Biochemist: How does a binder cover a run of greasy helical surface while also satisfying the polar side chains and exposed backbone around it? That is the problem posed by this site on a Rap1a/Tai family immunity protein from Enterobacterales.

The target is: MVNGHNILKTMVLTSLLMAFCSGAMAMDGNELYKLGQSYKDKDASAFEAGRYIGYIHGIADVFSNDVFCVPENTRNGQIYDIVYLYLQNNPKDRTKGAAVLTLDSLTEAYPCKRKGN

The starting minibinder, 81 residues long, is: DNFFDDFFDNYNNEPFGFNGFGSAGSLFFLFGQIAAVADLAQSLRRARARRKDDDDDDDAEYRYLLRLFDRAARRLRERLA

A model of the two together, with the target as the first chain:
């Protein structure tokens, strides 16, 4: 029962994840669009802009070369702008989950060519 | 807020896949990944509730979201390991 520090870290992380998952983290496209507006607006909260960037980048990192395929030398800002533009141009879809919308937009922009050989 | 504007502009101009933030930036991306898993879980629960009919489109949506959630959860576990 070996590493008290690892057990404590696991309990703290589990508690944070449970609190995080209790509803505050379930965003739809409306909330993500608001964060995206803060990302685009000079006078907006840096915290909200950072939330937008972290959310989009986190998804892109997980699913790149799996669900969509980002070409080499693509800049981070291009990723965030593609998602923002999709949200801006598809207001009727903003009631979908934020993660689904992020993936739909990136899949449309960066389809994978993996069609056999 | 010129410092933050300059910071975001510099970061946005870096290539995708570059992780130049160090530990603090890694935490932002980790929280983003956790949030994405939670959002996928919510989308999956809604699709599951709608799946009870004979509609093949609802069943296909449920299976698609299940695959996304499973992949996101596995990759998050790998990152935490």
């Amino acid at each position: 029962m070996v590493n008290g520090h690892n057990i404590l870290k696991t309990m703290v992380l589990t508690s944070l994840l449970m609190a995080f998952c209790s509803g505050a983290m379930a965003m739809d496209g409306n909330e993500l669009y608001k964060l995206g507006q803060s990302y685009k607006d000079k006078d907006a909260s840096a915290f909200e802009a950072g939330r937008y960037i972290g959310y989009i980048h986190g998804i892109a990192d997980v699913f790149s070369n799996d669900v969509f395929c980002v070409p080499e030398n693509t800049r981070n800002g291009q990723i965030y702008d593609i998602v923002y533009l999709y949200l801006q141009n598809n207001p009727k879809d903003r009631t979908k989950g934020a993660a689904v919308l992020t993936l739909d937009s990136l899949t449309e922009a960066y389809p994978c060519k993996r069609k056999g050989n | 807020d010129n410092f933050f504007d300059d910071f975001f502009d510099n970061y946005n101009n870096e290539p995708f896949g570059f992780n130049g933030f160090g530990s603090a930036g890694s935490l932002f991306f980790l929280f983003g990944q956790i949030a994405a898993v939670a959002d996928l879980a919510q989308s999956l629960r809604r699709a599951r509730a709608r799946r009870k009919d004979d509609d093949d489109d609802d069943d296909a949506e449920y299976r698609y979201l299940l695959r996304l959630f499973d992949r996101a959860a596995r990759r998050l576990r790998e990152r935490l390991a």

Structural biologist: Every structure and outcome here is computed, not measured. Each variant is compared with the parent, meaning the best design so far.

Biochemist: F8, in the binder's first helix, rests against target A46, A49, G50 and I53. With F8→I, would predicted binding suffer?

Structural biologist: No, it would hold about steady, and the parent stays. Isoleucine keeps target A49 and I53, and binder D9 gains a salt bridge to target K42, perhaps offsetting the smaller footprint.

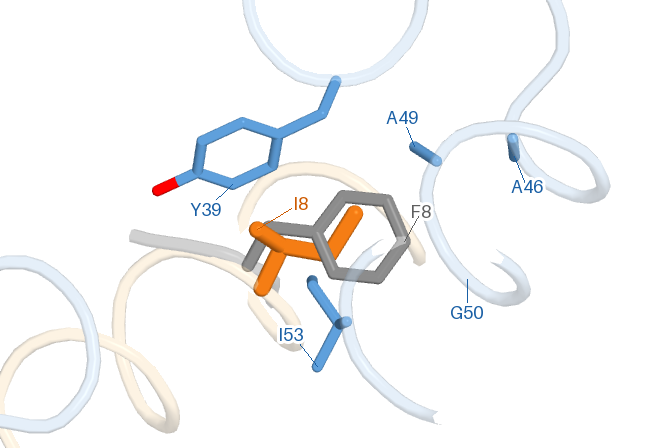
F8→I near target A46, A49, G50 and I53, with the old side chain gray, the new one orange and target residues blue. Dashes in these pictures mark polar contacts in a single prediction; the text follows the consensus of the predictions, so the two can differ.

Biochemist: Binder S43, in the second helix, grazes target G97 and V100. Is S43→I predicted to be better, worse or a tie?

Structural biologist: A tie, so it is not kept. Isoleucine only skims those residues and target A26, apparently burying little, while binder L40 loses target F63.

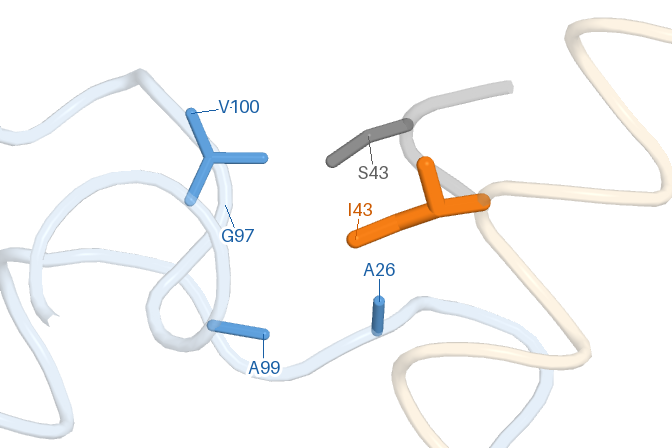
S43→I beside target A26, G97, A99 and V100.

Biochemist: Binder loop residue E14 pairs backbones with target N76, and binder L40 lies against target F63 and A99. Would you expect E14→K with L40→I to loosen the hold?

Structural biologist: No, the modelled hold is essentially unchanged, and the parent stays. Both positions keep their partners, and K14 adds a backbone hydrogen bond to target N76. Backbone bonding plausibly tolerates the charge reversal.

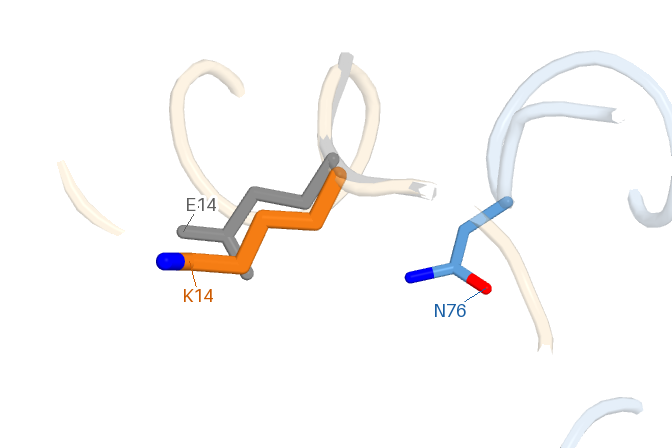
E14→K beside target N76.

Biochemist: A36, in the binder's second helix, sits against target I59. Would binding suffer with A36→G?

Structural biologist: No, it is predicted to improve, and this becomes the parent. Glycine only brushes target Y55, I59 and A99, while binder E14 gains a backbone hydrogen bond to target N76. Removing the methyl may let the helix settle better, though the contacts do not establish that.

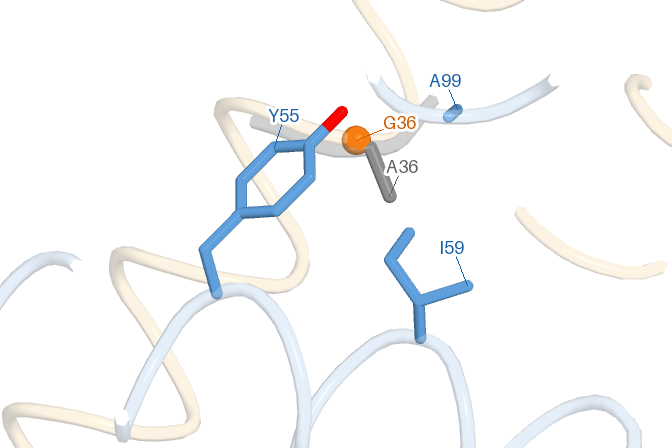
A36→G facing target Y55, I59 and A99.

Biochemist: Binder D39 touches target A26, M27 and Y55, hydrogen bonding to Y55 and the M27 backbone. Better, worse or a tie for D39→V?

Structural biologist: Far worse in the prediction, with no reliable bound arrangement. Valine's side chain cannot accept hydrogen bonds, so a polar anchor is probably lost.

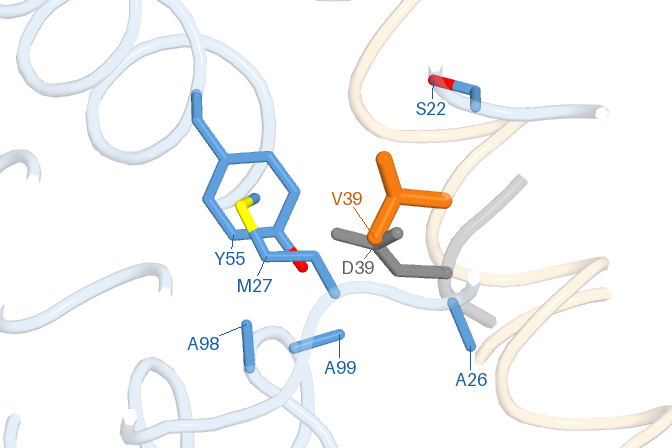
D39→V among target A26, M27 and Y55.

Biochemist: Binder Y11 contacts target I53, N76 and Y80 and hydrogen bonds to H57. Binder L80 grazes target K9. Should Y11→F with L80→H loosen the hold?

Structural biologist: Yes, the computed hold loosens. Phenylalanine keeps the packing but lacks the hydroxyl that bonds to target H57, and binder H80 finds no steady partner. Either substitution could be responsible.

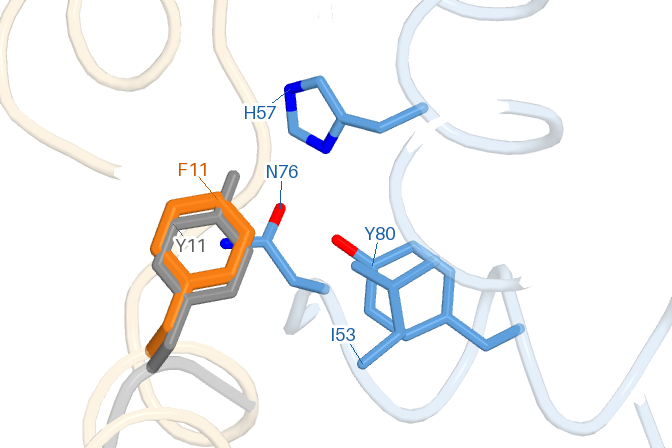
Y11→F among target I53, H57, N76 and Y80.

Biochemist: Binder P15 lightly meets target T74, R75 and N76. If P15→L came with L80→E, at the position near target K9, would binding suffer?

Structural biologist: Yes, predicted binding suffers greatly, and the binder cannot be placed confidently. Proline may brace the loop for backbone pairing, but its effect is not isolated.

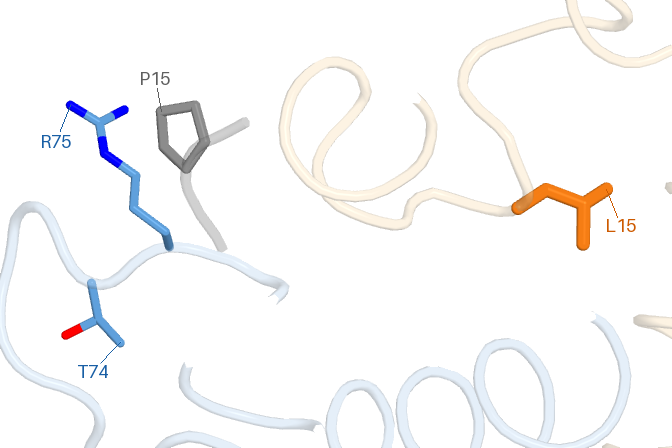
P15→L near target T74 and R75, with the variant laid onto the parent's pose.

Biochemist: How would you tag Y11→F alone, removing the hydroxyl that reaches target H57: better, worse or tie?

Structural biologist: Worse, as modelled. The ring still meets target I53, N76 and Y80, which suggests that the missing hydrogen bond matters in this parent.

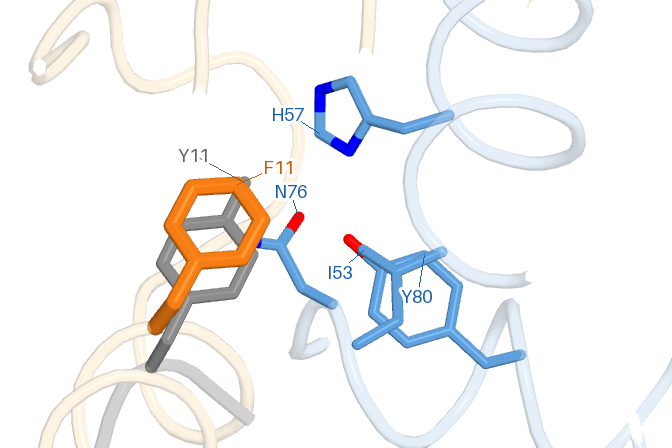
Y11→F beside target I53, H57, N76 and Y80.

Biochemist: R45, in the binder's second helix, has no lasting target contact. Would you expect R45→A to loosen the hold?

Structural biologist: Yes, it is predicted to loosen. Alanine has no partner either, so the contacts do not explain this.

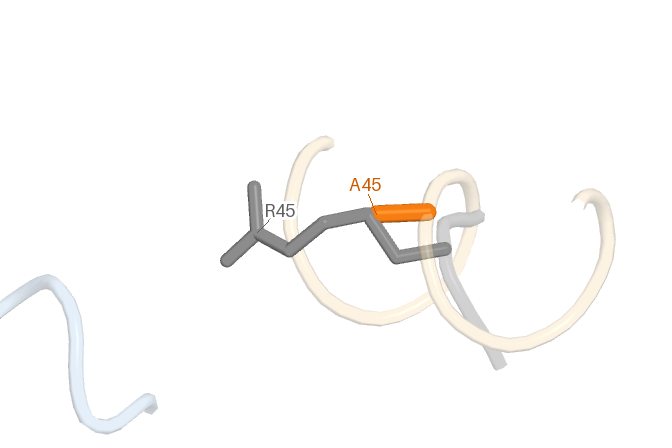
R45→A, with no target residue close enough to draw.

Biochemist: Binder F16 nestles among target H57, A60, S64, V70 and I79 and pairs backbones with T74. Binder L68 meets target F63 and L103. Would binding suffer with F16→N and L68→I?

Structural biologist: Yes, computed binding falls sharply. Asparagine bonds to the backbone of target P71 and T74 but gives up the ring's packing, and isoleucine loses target L103. Binder F18 picks up target H57, A60 and D61, apparently without making up for the lost burial.

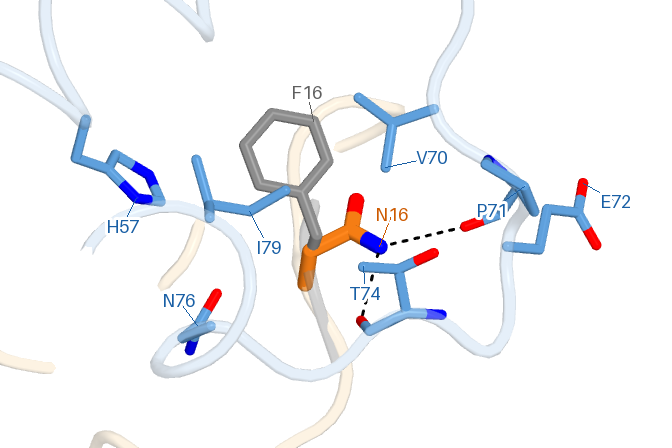
F16→N near target H57, V70, P71, T74 and I79.

Biochemist: Binder I34 touches target L16, binder D39 bonds to target M27 and Y55, and binder R67 forms a salt bridge with target D66. Better, worse or tie for I34→K, D39→S and R67→P together?

Structural biologist: Far worse by prediction, with no dependable placement. Lysine brings charge to a greasy contact, serine may be too short for aspartate's bonds, and proline can disrupt a helix. Any could contribute.

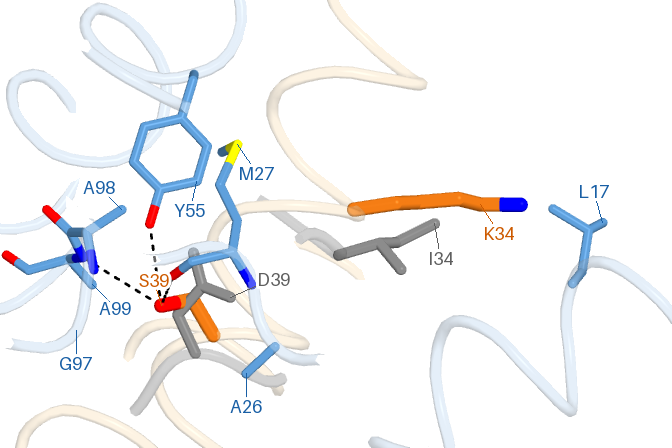
D39→S and I34→K with target L17, A26, M27 and Y55.

Biochemist: Binder D5 skims target K42, binder Y11 bonds to target H57, and binder F29 covers target G54 and H57. Would D5→R, Y11→F and F29→I loosen the hold?

Structural biologist: No, the modelled hold tightens, and all three enter the parent. Arginine lies along target K42 and hydrogen bonds to the backbone of S38, D41, A44 and S45. Binder F11 and I29 both touch target H57, while binder F4 loses target A46. The arginine's bonds may outweigh the loss of the hydroxyl, but no variant isolates them.

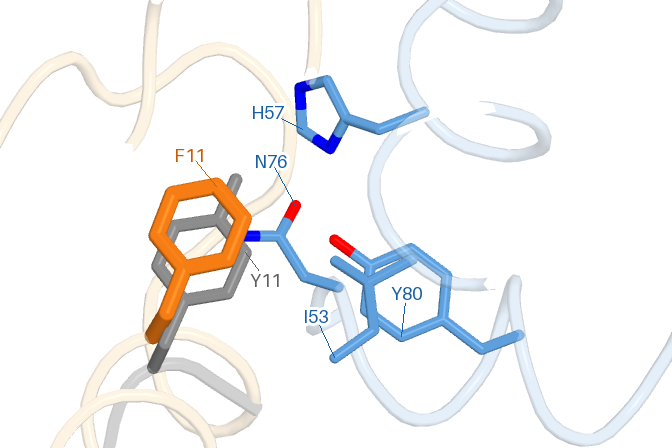
Y11→F with target I53, H57, N76 and Y80.

Biochemist: Binder I29 now meets target H57, and A72, in the binder's third helix, meets target F63. Would binding suffer with I29→L and A72→G?

Structural biologist: Yes, severely, in the prediction. Leucine retains target H57, but glycine hardly reaches V62 and F63, and binder Q33 and R71 lose bonds to the target backbone. Glycine may cost both packing and helix stability, though leucine could share the blame.

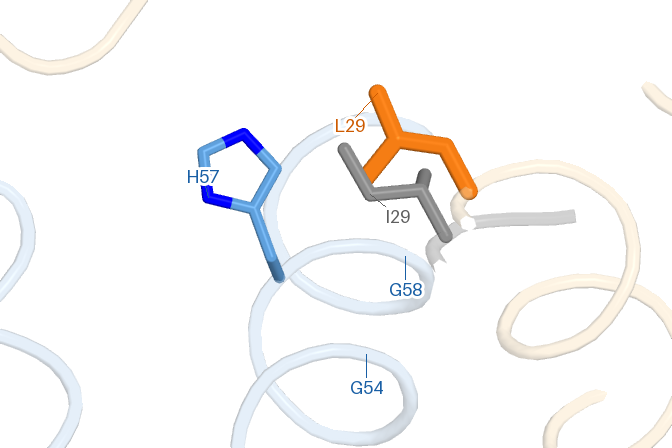
I29→L beside target G54, H57 and G58.

Biochemist: And A72→L alone, enlarging the side chain against target F63: better, worse or tie?

Structural biologist: Far worse, as computed. Despite its size, leucine only grazes target V62 and F63, and binder R71 loses its bond to the first and its packing against the second. The extra bulk probably pushes the helix out of position.

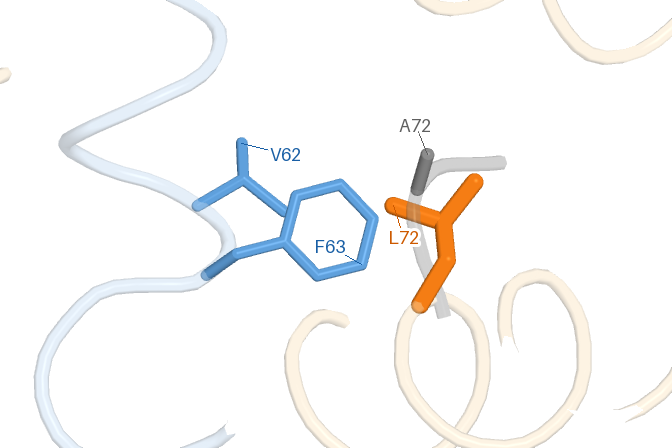
A72→L facing target V62 and F63.

Biochemist: Binder P15 skims target T74 to N76, binder F16 fills the patch around target A60 and V70, and binder F31 has no steady partner. Would you expect P15→A, F16→E and F31→V to loosen the hold?

Structural biologist: Yes, the predicted hold is much looser. Alanine just brushes target R75, and neither glutamate nor valine makes lasting contact. A carboxylate probably suits that largely nonpolar patch poorly, although the three effects are entangled.

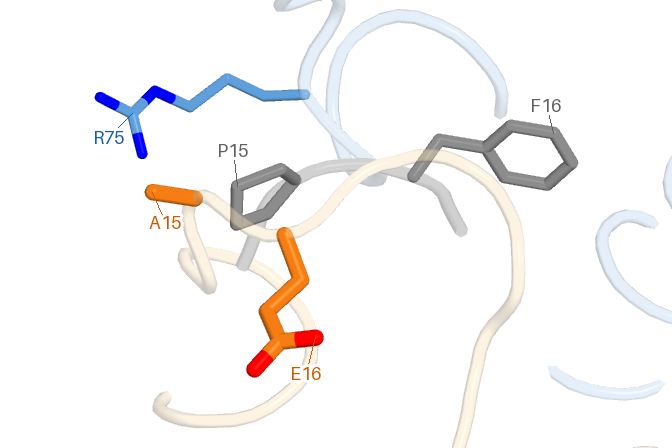
F16→E and P15→A near target R75, with the old binder laid onto the new pose.

Biochemist: Binder F11 contacts target I53, H57 and N76, binder F28 covers target G50, and binder A38 has no stable contact. Would binding suffer with F11→E, F28→I and A38→D?

Structural biologist: Yes, it is expected to suffer. Glutamate keeps only a backbone hydrogen bond to target N76, isoleucine scarcely reaches G50 and G54, and aspartate meets G23. Losing two aromatic surfaces is a plausible cause.

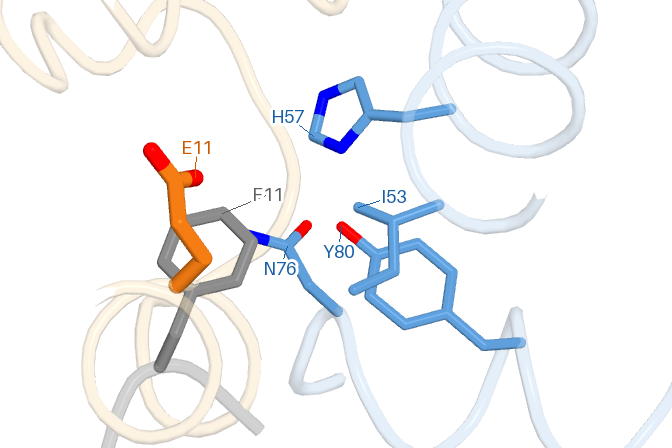
F11→E among target I53, H57, N76 and Y80.

Biochemist: Binder N12 pairs backbones with target N76 and G77 and leans on G77 and Y80. Combine N12→Y with F16→M, in the patch around target V70, and A72→N, against target F63. Which tag?

Structural biologist: Far worse, by prediction. Tyrosine bonds to target D81 but loses the N76 pairing. Methionine retains target A60, V70 and I79 but not H57 or S64, and asparagine sets a polar amide against target F63. Each might carry a cost.

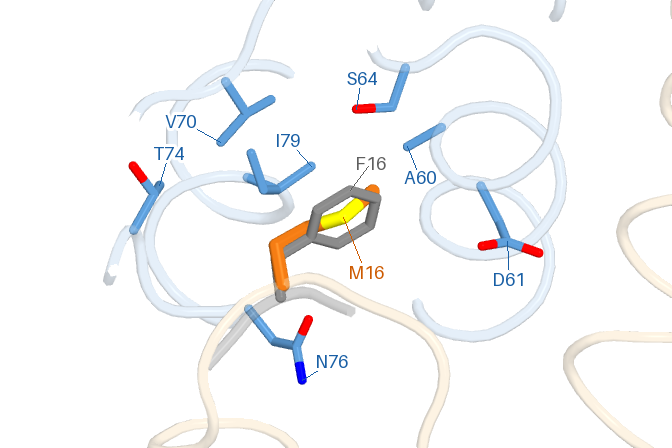
F16→M near target A60, S64, V70 and I79.

Biochemist: Would F16→T alone, replacing the ring between target H57, V70 and I79, loosen the hold?

Structural biologist: Yes, the modelled hold loosens greatly. Threonine hydrogen bonds to target T74, R75 and N76, but the ring's packing is gone. Extra polar bonds seem a poor exchange for aromatic burial here.

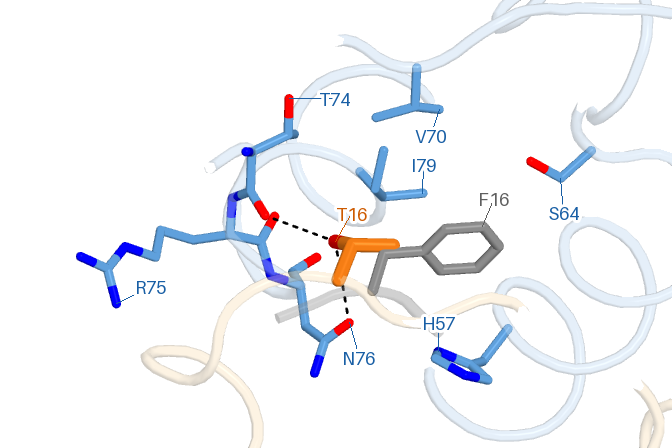
F16→T near target H57, V70, T74, R75, N76 and I79.

Biochemist: Binder N12 leans on target G77 and Y80, and binder A35 on target Y55. If N12→A and A35→Q were made, would binding suffer?

Structural biologist: No, predicted binding improves greatly, and both are kept. Alanine preserves the backbone pairing with target N76 and G77. Glutamine lies against target M27 and Y55 and bonds to the M25 backbone, while binder F21 gains target H57. Glutamine's reach and alanine's liking for helices may both help, but their shares are unknown.

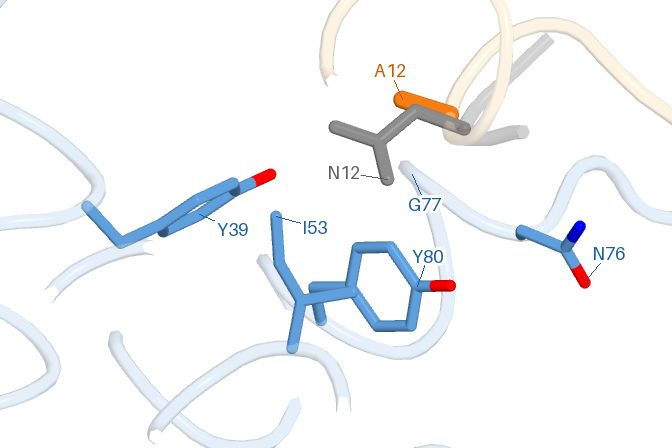
N12→A beside target N76, G77 and Y80.

Biochemist: Which design is best overall?

Structural biologist: That one, carrying D5→R, Y11→F, N12→A, F29→I, A35→Q and A36→G. It is predicted to bind far better than the starting design, with a confidently modelled interface.

Its sequence is: DNFFRDFFDNFANEPFGFNGFGSAGSLFILFGQIQGVADLAQSLRRARARRKDDDDDDDAEYRYLLRLFDRAARRLRERLA

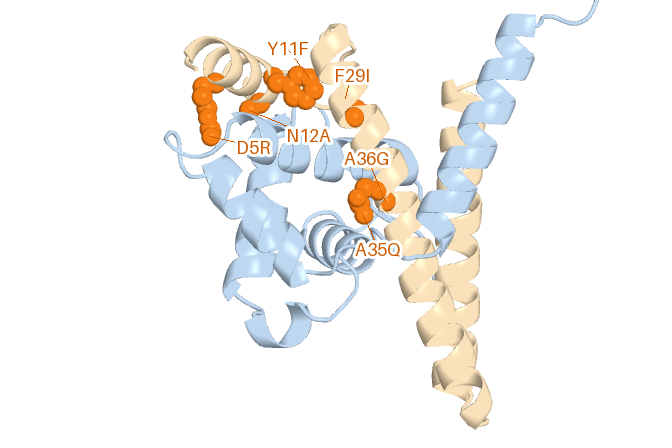
The final complex, with the target pale blue, the binder pale orange and side chains that differ from the start as orange spheres.

Biochemist: So what does this target want from a binder?

Structural biologist: The predictions favor hydrophobic packing bordered by hydrogen bonds to the target's backbone. Binder F16 supplies a ring to the patch formed by target H57, A60, V70 and I79. Binder F8 and F11 cover target I53, with isoleucine tolerated at 8 and tyrosine preferred at 11 when compared alone. Binder L40, L68 and A72 surround target F63.

On the polar side, they favor binder D39 bonding to target M27 and Y55, binder R67 and R71 pairing with target D66, and binder positions 12, 14 and 16 matching the backbone of target T74 to G77. Long hydrogen bond donors at binder 5 and 35 look useful, though each arrives with other substitutions.

Small residues are favored where helices meet, with glycine at binder 36 and alanine at 72. The predictions argue against bulk at 72, against giving up the carboxylate at 39 or the arginine at 45, and against trading the ring at 16 for a polar side chain.